User: How can a nanobody grip a site crowded with carboxylates, which are costly to pull out of water? The target is a bacterial NLI interacting factor-like phosphatase.

Target: MKAIFLDIDGVLNCDRTPNPRHFPYIVDQTLLARFRKLVEASGAHVVLTSSWRVDPIGLYAARFYEVPFGDICPDMPDEPRRTEILRWLAAHTDCSRYVVIDDEDDELDGLPLFQPSGREGLSSEICNGVLDYLAGKTNRDMRAGLITRVAENIRSAFHRNKD

Starting nanobody: QVQLVESGGGLVQAGGSLRLSCAASGSLFYINRVGWYRQAPGKQRELVAAIRFRRSARYADSVKGRFTLSRDNAKNTVYLQMNSLKPEDTAVYYCNVKTGRRYWGQGTQVTVSS

Structure prediction before any mutation:
Amino acid sequence: MKAIFLDIDGVLNCDRTPNPRHFPYIVDQTLLARFRKLVEASGAHVVLTSSWRVDPIGLYAARFYEVPFGDICPDMPDEPRRTEILRWLAAHTDCSRYVVIDDEDDELDGLPLFQPSGREGLSSEICNGVLDYLAGKTNRDMRAGLITRVAENIRSAFHRNKD
Amino acid sequence: QVQLVESGGGLVQAGGSLRLSCAASGSLFYINRVGWYRQAPGKQRELVAAIRFRRSARYADSVKGRFTLSRDNAKNTVYLQMNSLKPEDTAVYYCNVKTGRRYWGQGTQVTVSS
Repeated sequence: MKAIFLDIDGVLNCDRTPNPRHFPYIVDQTLLARFRKLVEASGAHVVLTSSWRVDPIGLYAARFYEVPFGDICPDMPDEPRRTEILRWLAAHTDCSRYVVIDDEDDELDGLPLFQPSGREGLSSEICNGVLDYLAGKTNRDMRAGLITRVAENIRSAFHRNKD
Repeated sequence: QVQLVESGGGLVQAGGSLRLSCAASGSLFYINRVGWYRQAPGKQRELVAAIRFRRSARYADSVKGRFTLSRDNAKNTVYLQMNSLKPEDTAVYYCNVKTGRRYWGQGTQVTVSS
């Protein structure tokens, strides 16, 4: 099988998502619809990595918004996110290919990260890249370089226009 | 919206210490991630320290052992204790909070003289 490790904040919501009541758990329906198309087209199993998963209210909110996940990543609070993902993979040896979708790159060294802009969230360009990668149409060097370049552009508080 | 107010920056000699504060209005206690970033002149913004919900703080290699991120939930405030400061730590420091979306402070200048 193929897997998508999904963060929600900065992916299924973004700086443009309305939040006048300042709720801690929101989903942008346009971004969610885009993610659902990605899941349908890839056939990937979705594993929730978001911090929403460790708060009962957050997990309820993810279900309420109908975020399409079939599993949650192990909760290992003294370990980096990378270790939680690798623990899930060790328990699912039938997973042949996977991606991580997260707007931040910290704790994800060496993983195949697709990093949306937190300003805009999950873009069609990111979705197309994920589809090509999961289909084996591209190879991606996930050790350094490319991920750092994308991450640096996205981290700006001034909403720099990059993925 | 959540407003973030940073303070505690300034001029300090190499080897000195500063404590940055980030005070927030709103729902900080349901925060998925708190981070401190810095941007030096002519460089890109980089992560310095971060803490995710119910997790230990993590640090960039360049500051590990010298900087300590902490929070005071009663005061709705996040701190970055910076010890053994070096000239290369000179930058504008930004507080970042993720709760439903990202929120950024306006930045506070830290200048470390040799």

Model: It has to replace that water with suitable partners while fitting the nonpolar patches nearby. All structures and outcomes here are a model's predictions, and real binding may differ. Numbering is sequential along each chain, not by an antibody scheme, and the template is the best design so far.

User: What does F29P/S56T do?

Model: It ranks better and becomes the template. In CDR1, F29 has no steady contact, while P29 grazes target H22 and P24. In CDR2, T56 trades serine's hydrogen bond to target D78 for light contact with P77 and D78. Binder R102 gains a backbone hydrogen bond to target D15. These small changes don't clearly explain the gain.

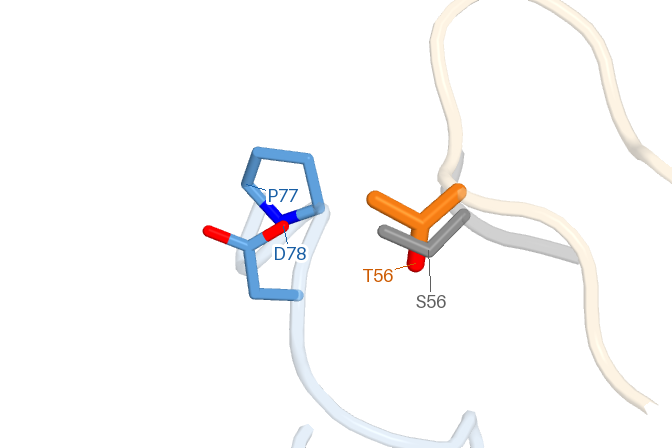
S56T beside target P77 and D78, with the old side chain gray, the new one orange and target residues blue. Throughout, dashed lines are the polar contacts of just the one model drawn; only those that persist from model to model count as bonds in the text.

User: And R52Y?

Model: This is a predicted loss. In CDR2, tyrosine replaces a salt bridge to target D106 with a hydrogen bond and packing. The charge pair seems worth keeping, even close to the target's positive R81.

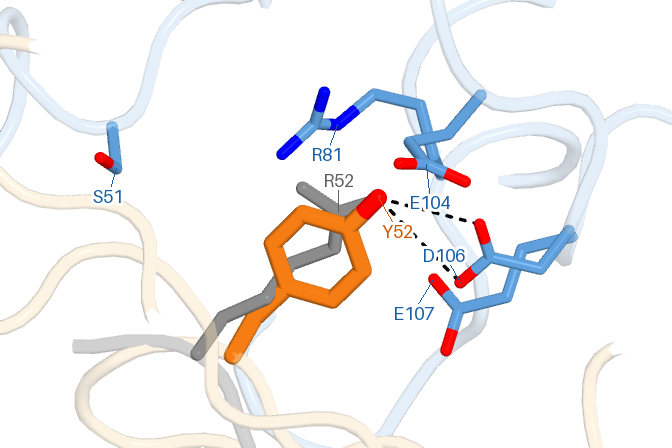
R52Y with target R81, D106 and E107.

User: How does N32S/R55G fare?

Model: It ranks worse. S32 in CDR1 keeps the hydrogen bond to target D9, but G55 in CDR2 gives up salt bridges to target D75 and E84 and most contact with P77. That is the likelier cause, though the edits come together.

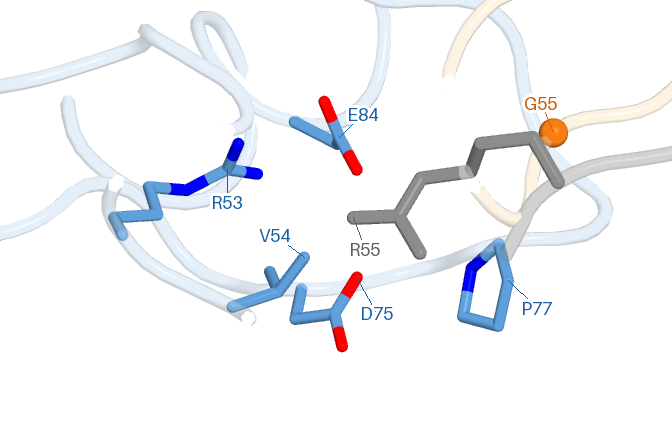
R55G with target D75, P77 and E84.

User: What about G100A?

Model: It is expected to enhance affinity and joins the template. The CDR3 glycine only brushes target D9, N13 and P24, whereas alanine rests against I26. Its methyl probably adds useful nonpolar contact.

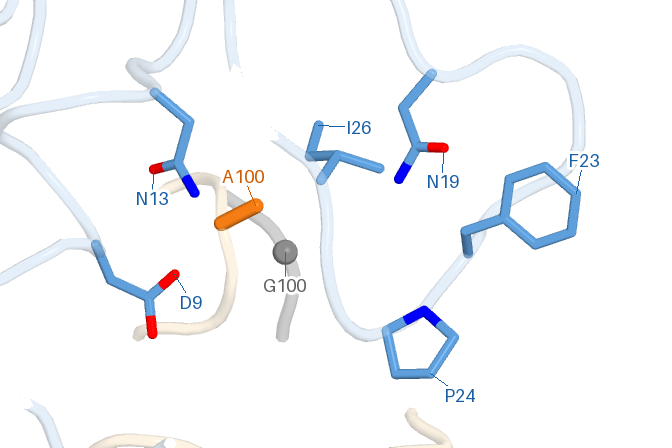
G100A with target N13, P24 and I26.

User: What happens with R102L?

Model: The predicted loss is large. This CDR3 position keeps its backbone hydrogen bond to target D15 but loses salt bridges to D103 and E104 and contact with G118. Leucine presumably leaves those acids poorly compensated.

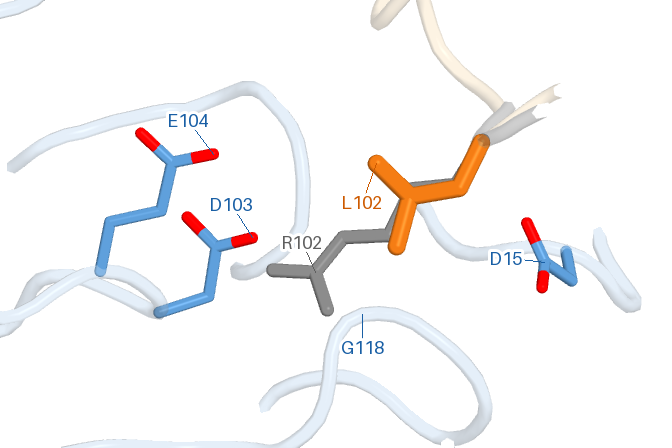
R102L with target D15, D103, E104 and G118.

User: And R58H/T99V?

Model: It ranks far worse. In CDR2, R58 lies against target P80 and E107, while histidine meets D106. In CDR3, valine exchanges threonine's faint contact with target D9 for packing against P24. The pose shifts, and binder R52 loses its salt bridge to target E107 while gaining one to D102, so blame is hard to assign.

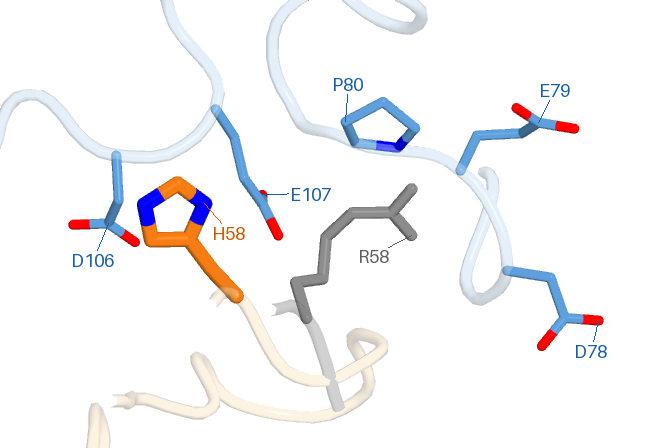
R58H with target P80, D106 and E107.

User: What does R55M/K98H do?

Model: It is expected to reduce affinity. M55 lies against target R81 and E84, without arginine's salt bridges. In CDR3, H98 touches target E104 but loses lysine's bridges to D103 and E104 and its hydrogen bond to the D9 backbone. The pose also moves. Losing either positive charge could contribute.

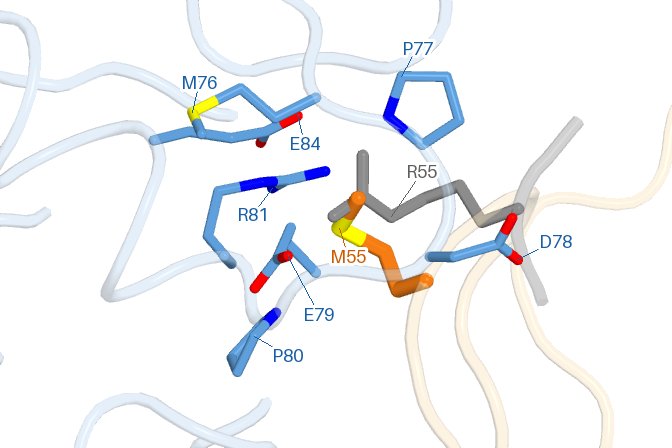
R55M with target P77, R81 and E84.

User: What about R58H alone?

Model: It is a poorer predicted binder. Histidine still reaches target E107 but not P80, and binder R52 loses its bridge to E107. Arginine's length or charge appears useful. The drop is smaller than with R58H/T99V, suggesting that T99V adds harm in that pair.

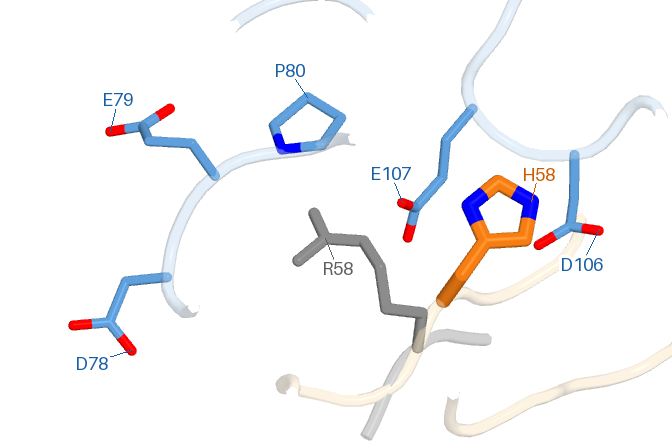
R58H beside target P80 and E107.

User: And R33H?

Model: It is predicted to be strongly deleterious. R33 in CDR1 forms salt bridges with target E104 and D106, while the shorter, mostly neutral histidine scarcely reaches E104. Binder R58 also loses contact with target P80, so the effect may spread.

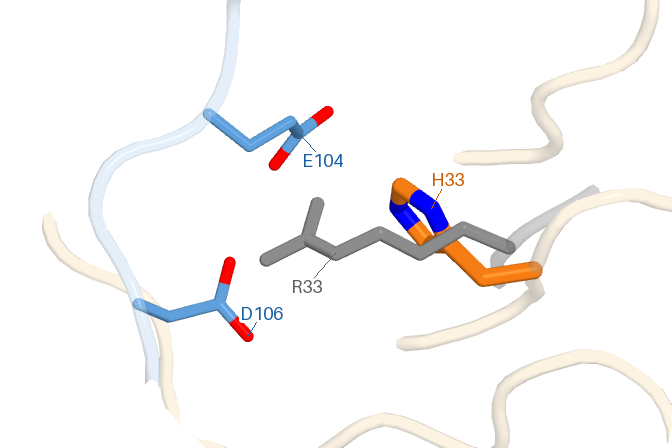
R33H with target E104 and D106.

User: How does Y30H/R54K fare?

Model: It ranks about the same, so the template stays. In CDR1, H30 keeps tyrosine's packing against target P24 and Y25, and hydrogen-bonds to Y25 instead of D9. In CDR2, K54 loses arginine's hydrogen bond to the target's V54 backbone. Either the lost bonds matter little or new contacts offset them.

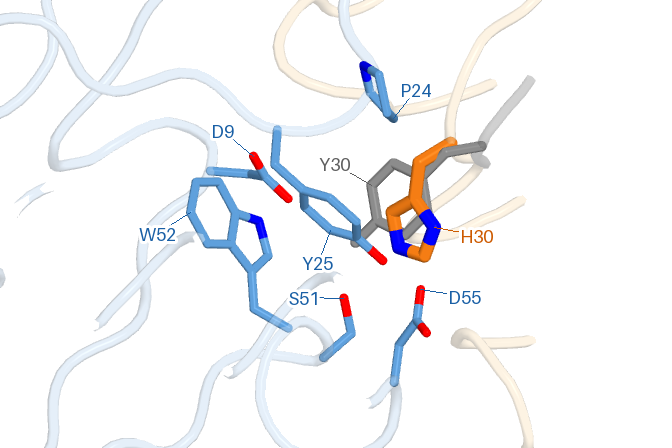
Y30H with target D9, P24 and Y25.

User: And R54K/R55K?

Model: The pair is predicted to be neutral and is not kept. K54 packs against target V54 instead of bonding to its backbone. K55 loses the bridge to target D75 but retains the E84 bridge and P77 contact, and no longer sits close to the target's positive R53. Lysine seems an adequate cation here.

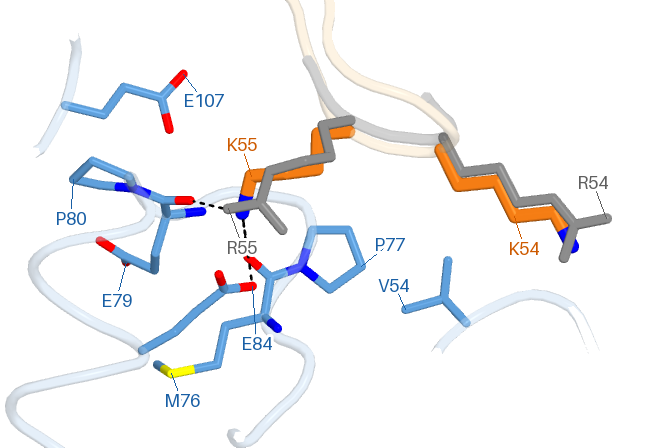
R54K/R55K with target V54, P77 and E84.

User: What does N32D/A100S do?

Model: It brings a predicted gain, and both edits enter the template. D32 hydrogen-bonds to target S51 instead of D9, while S100 keeps the contact with target I26 and adds N13. Aspartate close to target D7 and D9 looks repulsive, but binder K98 swaps its bridge to E104 for one to D7, perhaps easing that. Neither edit can take sole credit.

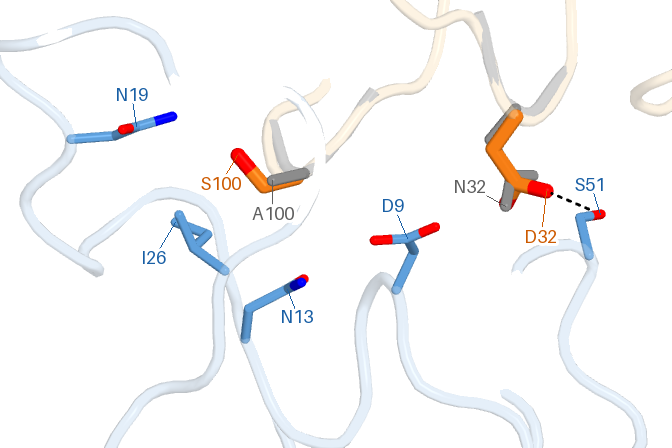
N32D/A100S with target D9, N13, I26 and S51.

User: What about D32N/T56S?

Model: Restoring these starting residues ranks worse. N32 bonds to target D9 again rather than S51, and binder K98 switches back from target D7 to E104. S56 keeps a backbone hydrogen bond with target P77 and bonds to D78, where threonine packs. This supports D32, T56 or both.

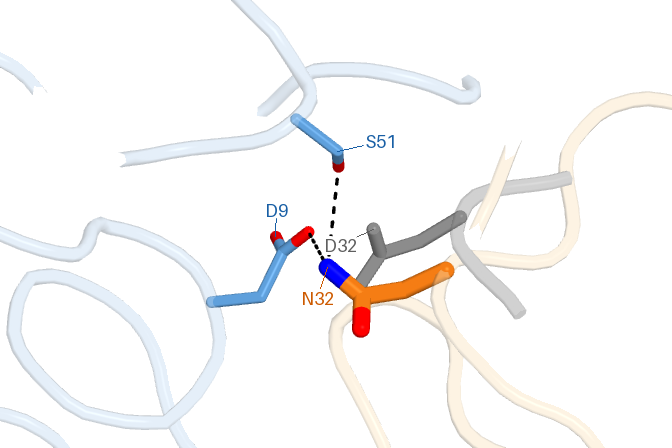
D32N with target D9 and S51.

User: And R55G alone?

Model: It is expected to reduce affinity. The bridges to target D75 and E84 vanish, and P77 is only grazed. Here the loss belongs to this edit, probably through the missing charge and packing, though glycine may also loosen the loop.

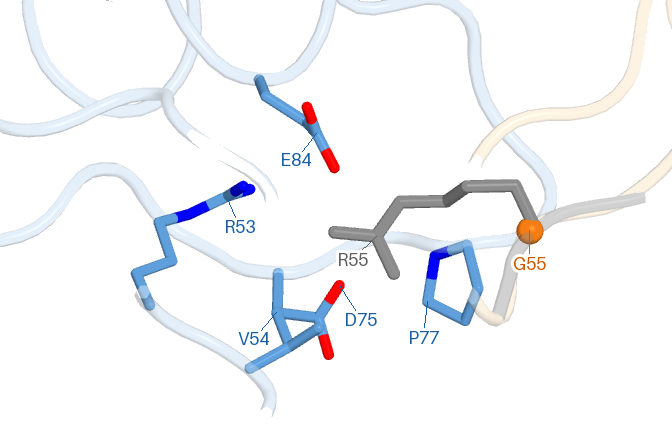
R55G beside target R53, D75, P77 and E84.

User: What happens with R33Y?

Model: It is a far poorer predicted binder. Tyrosine just brushes target D106, forfeiting the bridges to E104 and D106, and binder R52 loses its bridge to target E107. As with histidine, a ring seems no substitute for a long cation.

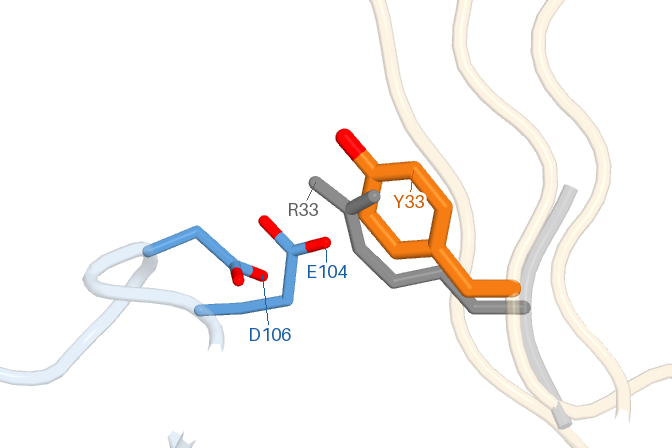
R33Y with target E104 and D106.

User: And R54K/R102H?

Model: It ranks worse. K54 still touches target V54 but loses the backbone hydrogen bond. H102 keeps its backbone bond to target D15 and adds a hydrogen bond to E104, yet loses the D103 bridge and G118 contact. Since R54K appears in two neutral pairs, R102H is the likelier cause.

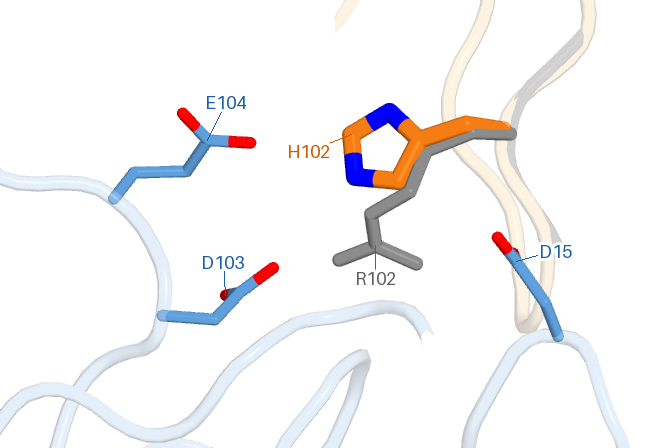
R102H with target D15, D103 and E104, the old binder laid onto the new pose.

User: Which design ranks best overall?

Model: The one carrying F29P/N32D/S56T/G100S relative to the start. It ranks far better than the starting nanobody, and its interface is confidently predicted.

Final nanobody: QVQLVESGGGLVQAGGSLRLSCAASGSLPYIDRVGWYRQAPGKQRELVAAIRFRRTARYADSVKGRFTLSRDNAKNTVYLQMNSLKPEDTAVYYCNVKTSRRYWGQGTQVTVSS

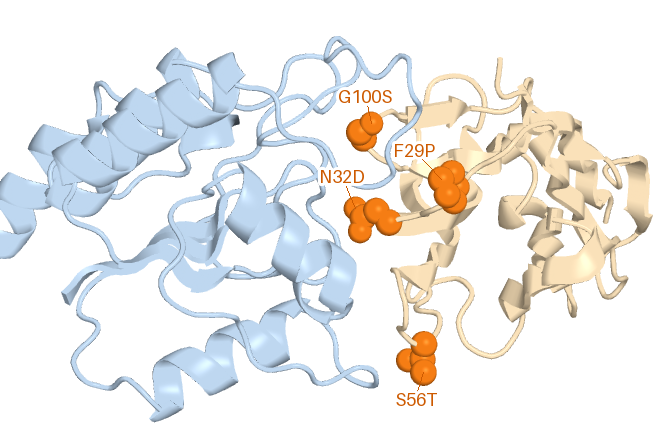
The final complex, with the target pale blue, the binder pale orange and side chains that differ from the start as orange spheres.

User: What does this target want from a binder?

Model: The predictions favor long cations facing its acids: binder R33 at target E104 and D106, R52 at D106 and E107, R102 at D103, and arginine or possibly lysine at 55 near E84. Binder R58 is favored along target P80 and E107. Binder K98 pairs with target D7 and D103, though it is never edited alone.

Near target I26, they favor a small side chain at binder position 100 over glycine. Binder P29, D32, T56 and S100 have support only from paired edits, while 30 and 54 appear to tolerate conservative changes. What they disfavor is replacing the salt-bridging cations with aromatic or nonpolar residues or glycine, above all at 33 and 102.